The target is the cell division protein FtsK from Pseudonocardiaceae, possibly a single domain of it.

Target sequence: MDDVEGSTLLADIASIFGADEDKLWSETVVSRLAELRPSVYGPWAEQESKAMAAQLAATLKPYGVRTGQVWGTDSATGKGANRRGITRDDITGAITDGD

Starting minibinder: DELSEKEFKAAAKEAGRLMKKFTKGDDAAEYERFARRLGNAPPEEAAELAEEMLNIEENDEEETPEEKRLLKKLKKILKKILKYLKKKIKKKNQ

Predicted complex (target, then binder):
Amino acid sequence: MDDVEGSTLLADIASIFGADEDKLWSETVVSRLAELRPSVYGPWAEQESKAMAAQLAATLKPYGVRTGQVWGTDSATGKGANRRGITRDDITGAITDGD
Amino acid sequence: DELSEKEFKAAAKEAGRLMKKFTKGDDAAEYERFARRLGNAPPEEAAELAEEMLNIEENDEEETPEEKRLLKKLKKILKKILKYLKKKIKKKNQ
């Protein structure tokens, strides 16, 4: 696998956080990545949300980022829930520690 | 097991502490707000929040033993809180 792809992954994830967003569900991350680079991430978004979360978790593991439970609001229902996700700090920390 | 009002207030505070340990994110004010709403909001609102907090996507393969332990504790206390609130709503409607 190309080393540039892993370095691009963390930068891509950091880029899709909105200015006021400090944590995101994995499904949101995957969906935004698929919009950012459809040829690379599009296939990730063609899965059920649980599979999207598993994909992201597996891909981030080599960089020392673990997904965890994130409190969020389901936009379709307006109700709160805990789903797997990450924080911006997880990603910026991994970029810094990637040395 | 039926909670007294004092026990319910303590349980709401404990639920907030468990949420802080269970979920990612560093905003202590968020978890204090959760605890406050559980313990002090109208019982219908607090019950809805407790149900939302119980809406947890479990992933047995990705969860550490500590996360599983916290999940069990959190579920147990939230279910006791919810039982108390539902009885209060039912009595209020009589």

All structures and binding effects described here are computed predictions, not experimental measurements.

The first candidate carries F34W/E57W/E62W. In the starting binder, Phe34 rests against target Trp71, Glu57 hydrogen-bonds with target Gln69, Asn82 and Arg84, and Glu62 forms a salt bridge with that arginine. The predicted effect on binding is a severe impairment. No reliable bound structure emerges; the bulky indoles may not fit, but none can be blamed individually.

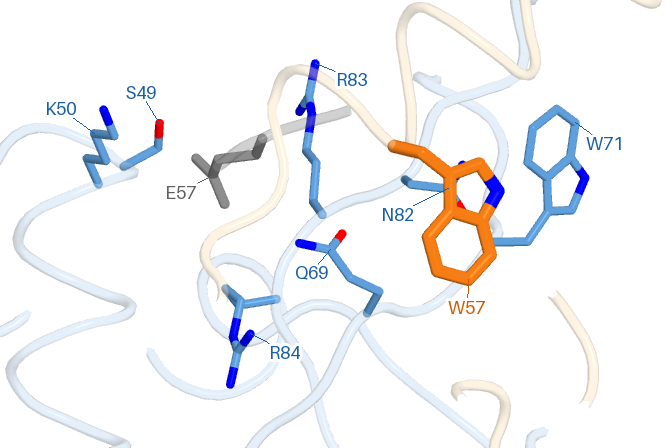
E57W overlaid on the earlier pose, with the old side chain gray, the new one orange, and target residues including Gln69, Asn82 and Arg84 blue. The close-ups each come from a single predicted structure, whose polar contacts are dashed; some don't hold up in repeat predictions, and the text doesn't count them.

D26S/E52Q removes two acids from the starting binder: loop residue Asp26, near target Asp89, and Glu52 in helix 3, against target Trp71, Lys79 and Gly80. With both applied, predicted binding is enhanced, and this candidate becomes the current lead. Ser26 only grazes target Lys23, while Gln52 leaves Trp71 but keeps the hydrogen bond to the Gly80 backbone. Relief of repulsion from Asp89 may contribute.

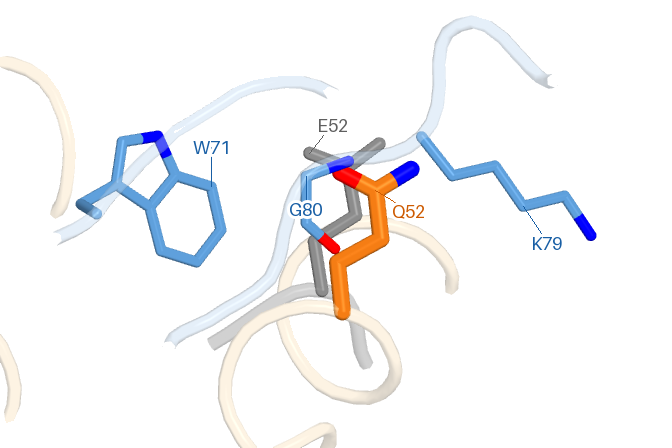
E52Q beside target Trp71, Lys79 and Gly80.

L49M alters a helix 3 leucine that lies against target Trp71. The mutation is predicted to make binding weaker. Met49 touches the same ring, so the contacts do not explain the loss, although a flexible methionine may cost more to order than a branched leucine.

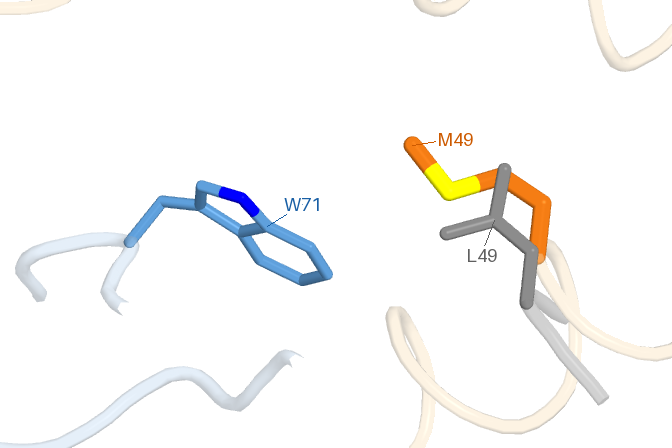
L49M next to target Trp71.

M19R/K24R/E58D changes binder Met19, which meets target Trp71 from helix 1; loop residue Lys24, which pairs with target Asp90; and Glu58, which brushes target Lys50. In the computed evaluation, the set hurts binding badly. Arg24 keeps the salt bridge but leaves target Thr87, Arg19 approaches the like-charged target Lys23, and binder Phe34 and Leu49 lose Trp71. A charge placed in this hydrophobic cluster plausibly disrupts it, though that mutation is not isolated.

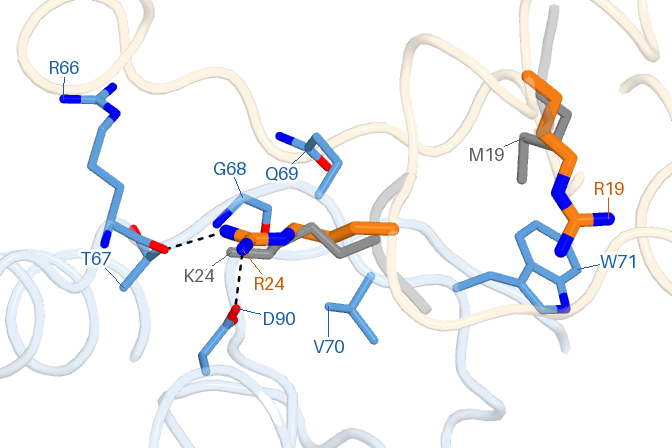
K24R and M19R with target residues Arg66 through Trp71 and Asp90.

Q52E restores the acid where the binder's glutamine contacts target Lys79 and Gly80. When it is applied, binding is expected to weaken. Glu52 keeps those contacts and regains target Trp71, so they offer no clear cause. The reversal does show that glutamine is favored here independently of any benefit from D26S.

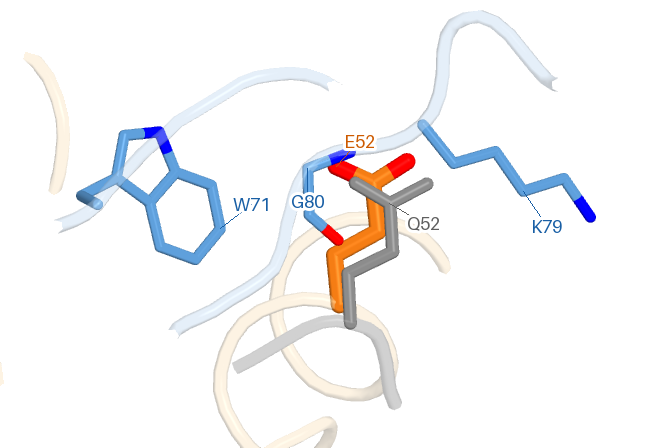
Q52E beside target Trp71, Lys79 and Gly80.

E58W replaces a binder loop glutamate that only skims target Lys50. A large impairment of binding is the predicted result. The candidate cannot be placed on the target with confidence, which suggests that even a lightly engaged loop position may not accommodate a large aromatic group.

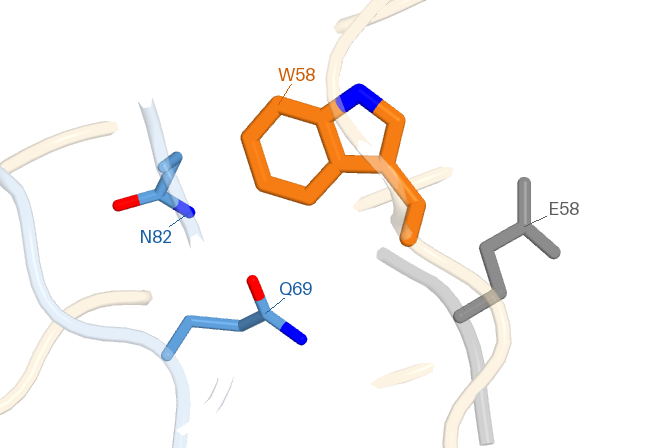
E58W with target Gln69 and Asn82.

Q52R puts a long, positive side chain in place of the glutamine lying along target Lys79 and Gly80. With it applied, modelled binding is sharply reduced. Arg52 touches only Gly80 and lacks the hydrogen bond to its backbone. Despite new contacts elsewhere, binder Glu57 also loses its backbone pairing with target Asn82. Arginine's length, or repulsion from Lys79, may shift the binder along this strand.

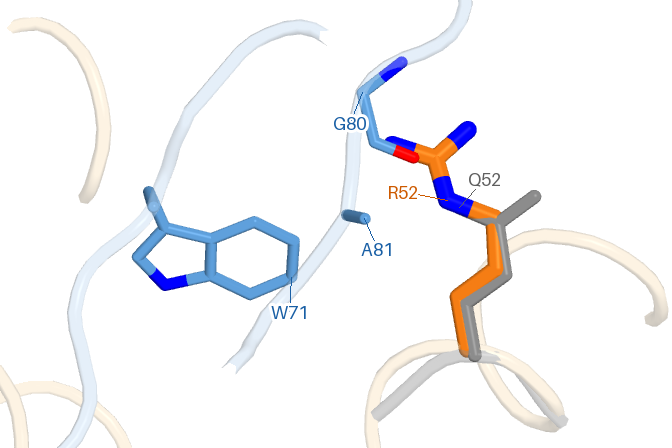
Q52R near target Trp71, Gly80 and Ala81, with the old binder overlaid on the new pose.

M53A shortens a helix 3 methionine that contacts target Trp71. The mutation makes essentially no difference to predicted binding and is not carried forward. Ala53 still reaches the ring, its backbone bonds to target Asn82, and binder Glu62 and Glu67 gain salt bridges to target Arg84 and Arg66, respectively. The long side chain appears dispensable, or these gains offset its loss.

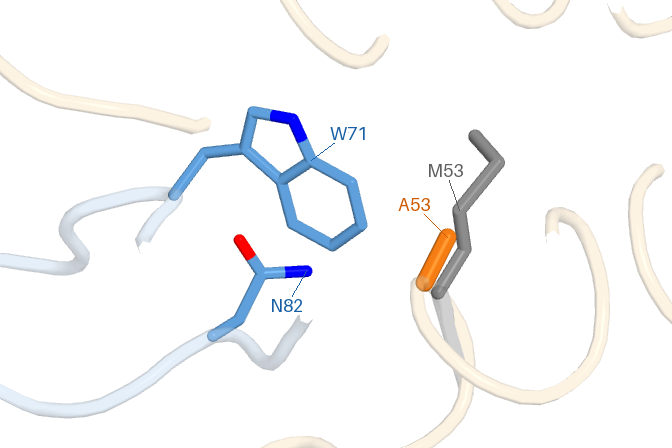
M53A with target Trp71 and Asn82.

K24P/F34L/E62P alters binder Lys24, which bonds to the target's Arg66 and Gln69 backbones and to Asp90; Phe34 in helix 2, on target Trp71; and Glu62, which contacts target Ala57 and Arg66. Evaluated computationally, the combination greatly harms binding. Leu34 still meets Trp71, but Pro24 retains only packing against target Gly68 and Thr87, and Pro62 makes no lasting contact. Proline has neither a charge nor a backbone NH, which probably accounts for the missing polar bonds.

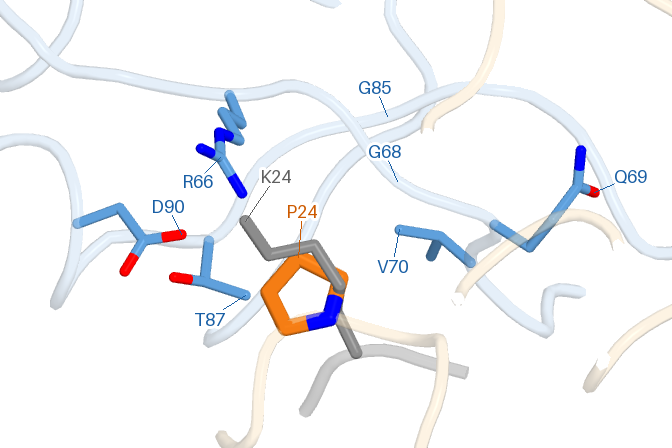
K24P among target Arg66, Gly68, Gln69, Thr87 and Asp90.

E57Q neutralizes the binder loop glutamate that runs along target Asn82, Arg83 and Arg84. When it is applied, binding is expected to strengthen, and the candidate becomes the current lead. Gln57 preserves the existing hydrogen bonds, adds one to target Ser49 and settles against Arg84, while binder Lys24 and Glu62 gain contact with target Thr67. The likely advantage is an amide that can donate hydrogen bonds at the same reach as glutamate.

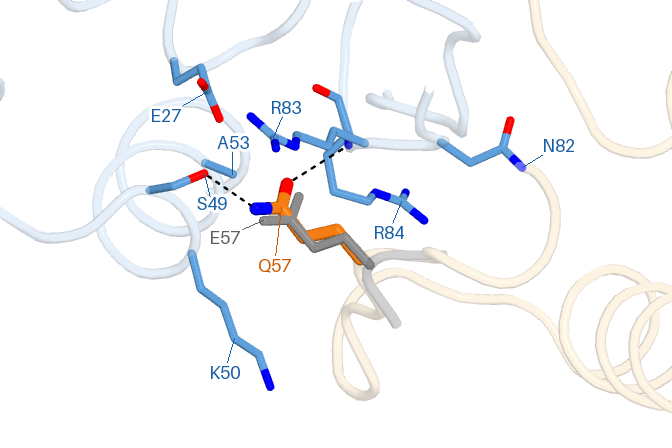
E57Q with target Ser49, Asn82, Arg83 and Arg84.

S26D/F34Q/Q57E changes binder Ser26, now without a stable partner; Phe34, on target Trp71; and Gln57, bonded to target Ser49. The prediction is a probable impairment of binding. Asp26 stays unengaged, Gln34 scarcely reaches the ring, and Glu57 gives up the Ser49 bond. Undoing the favorable glutamine at 57 probably explains some of the decline, and a polar residue at 34 may add to it.

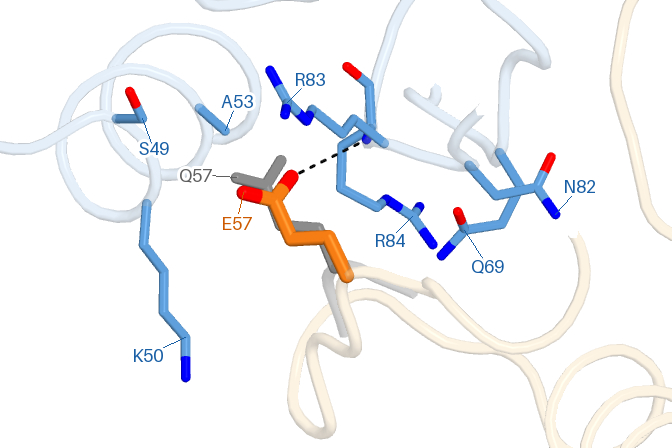
Q57E with target Ser49, Gln69 and Asn82 through Arg84.

M19L/F22G/N55H affects binder Met19, on target Trp71; Phe22 in helix 1, on target Gln69 and Asn82; and loop residue Asn55, along target Ala81 and Asn82. With these applied, computed binding is reduced. His55 keeps the asparagine's contacts and adds a backbone bond to Asn82, whereas Leu19 and Gly22 hardly reach the target. Lost helix 1 packing is a plausible cause, as is glycine's low helix propensity.

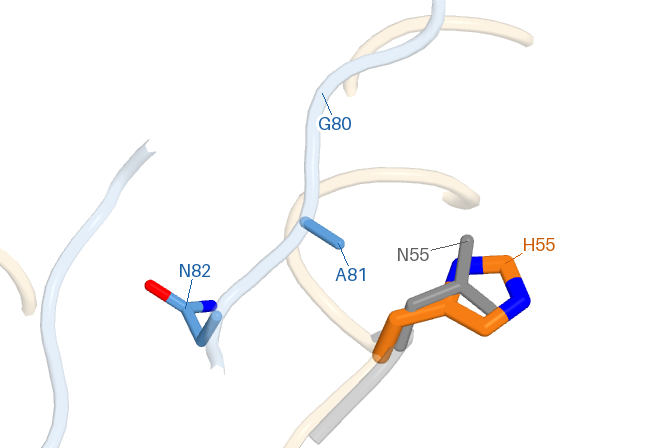
N55H beside target Gly80, Ala81 and Asn82.

F22V/E30D/N55D again changes binder Phe22, on target Gln69 and Asn82, and Asn55, along target Ala81 and Asn82, together with helix 2 residue Glu30, which pairs with target Lys23. The set makes predicted binding stronger and is carried forward as the current lead. Asp55 adds a salt bridge and a backbone hydrogen bond to target Arg83, while Val22 makes only glancing contact and Asp30 loses Lys23. The new charge pair seems the likeliest source of the gain, although it is not tested alone.

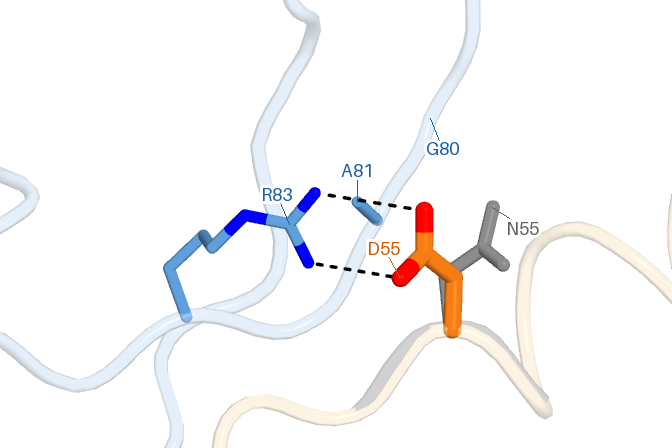
N55D beside target Gly80, Ala81 and Arg83.

Q52F/D55E replaces binder Gln52, bonded to the target's Gly80 backbone, and Asp55, paired with target Arg83. On evaluation, the pair hurts modelled binding severely. Phe52 touches only target Lys79, Glu55 loses the salt bridge, and binder positions 53, 55 and 57 all lose their backbone bonds to target Asn82. Phenylalanine's side chain cannot replace the amide's hydrogen bond, and glutamate may be too long; either could unseat this segment.

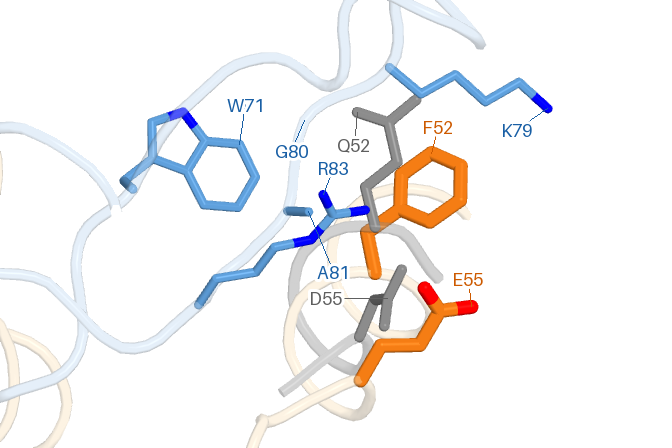
Q52F and D55E with target Trp71, Lys79, Gly80, Ala81 and Arg83.

Q57N/E63R shortens the binder glutamine that reaches target Ser49 and reverses the charge of a loop glutamate paired with target Arg84. When both are applied, binding is expected to weaken greatly. No dependable complex is obtained, so insufficient reach at 57 and repulsion between Arg63 and Arg84 remain conjectures.

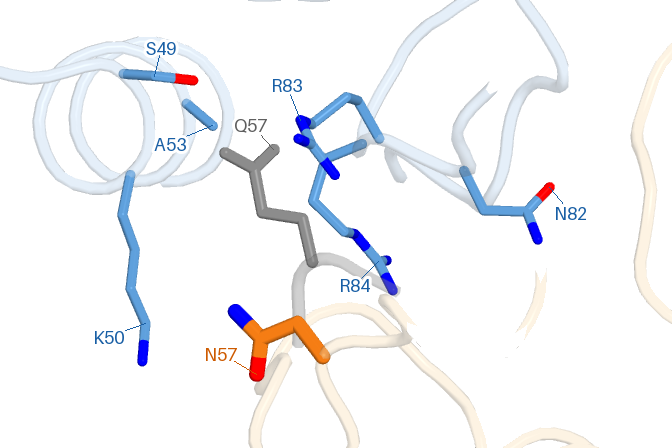
Q57N overlaid on the earlier pose, near target Ser49 and Asn82 through Arg84.

D55M/Q57S/E58I changes the binder loop where Asp55 pairs with target Arg83, Gln57 bonds to target Ser49 and Asn82, and Glu58 grazes target Lys50. Impaired binding is the predicted outcome. Met55 keeps its backbone pairing but has no salt bridge, Ser57 loses Ser49 and Asn82, and Ile58 makes only faint contact. The loss of charge at 55 and of length at 57 may both contribute.

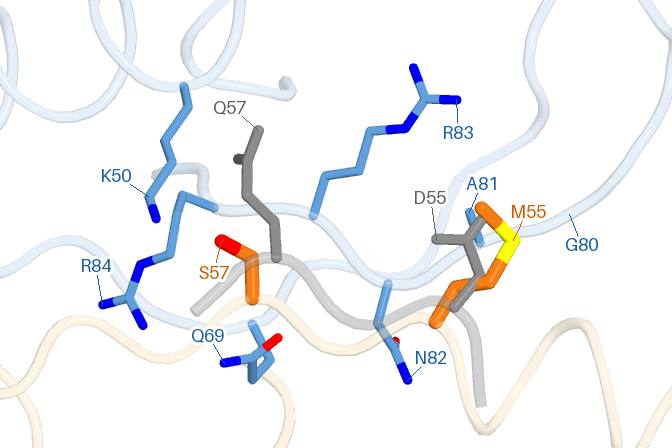
Q57S and D55M with target Gln69 and Gly80 through Arg84.

E58W/E62W replaces binder Glu58, at the fringe of target Lys50, and Glu62, which now hydrogen-bonds to target Arg66 and Thr67 and pairs with target Arg84. With both applied, predicted binding is greatly reduced, and the binding geometry is uncertain. E58W alone is already highly unfavorable in an earlier lead, so the cost of E62W cannot be separated.

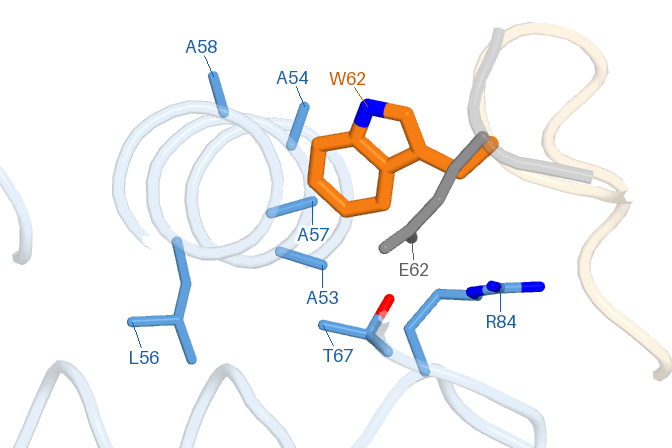
E62W overlaid on the earlier pose, near target Ala54, Ala57, Thr67 and Arg84.

The best design overall carries F22V/D26S/E30D/E52Q/N55D/E57Q. It is predicted to bind far better than the starting minibinder, with a confidently modelled interface.

Final sequence: DELSEKEFKAAAKEAGRLMKKVTKGSDAADYERFARRLGNAPPEEAAELAEQMLDIQENDEEETPEEKRLLKKLKKILKKILKYLKKKIKKKNQ

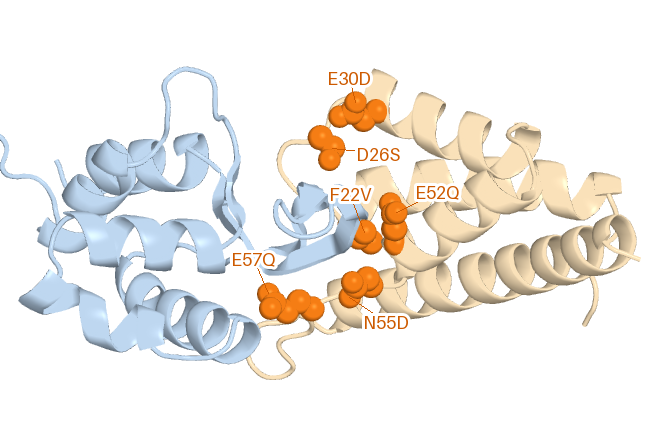
The final complex, with the target pale blue, the binder pale orange and side chains that differ from the start as orange spheres.

The predictions favor a binder that follows the target strand from Lys79 to Arg84 with backbone hydrogen bonds and polar side chains of suitable length. Glutamine is preferred over glutamate at binder position 52, where it bonds to target Gly80, and at 57, where it reaches target Ser49; single mutations support both choices. With less direct support, the models favor aspartate at 55 opposite target Arg83, and glutamates at 62, 63 and 67 around target Arg84 and Arg66.

Target Trp71 is best served by a hydrophobic cluster of binder Met19, Phe34 and Leu49, while position 53 tolerates alanine. Binder Lys24 links the target's Arg66 and Gln69 backbones to Asp90. The predictions disfavor tryptophan at binder position 58, arginine at 52 and methionine at 49. From combined mutations only, they also argue against charged or polar residues at 19 and 34, proline at 24 and 62, and shorter or bulkier side chains at 57.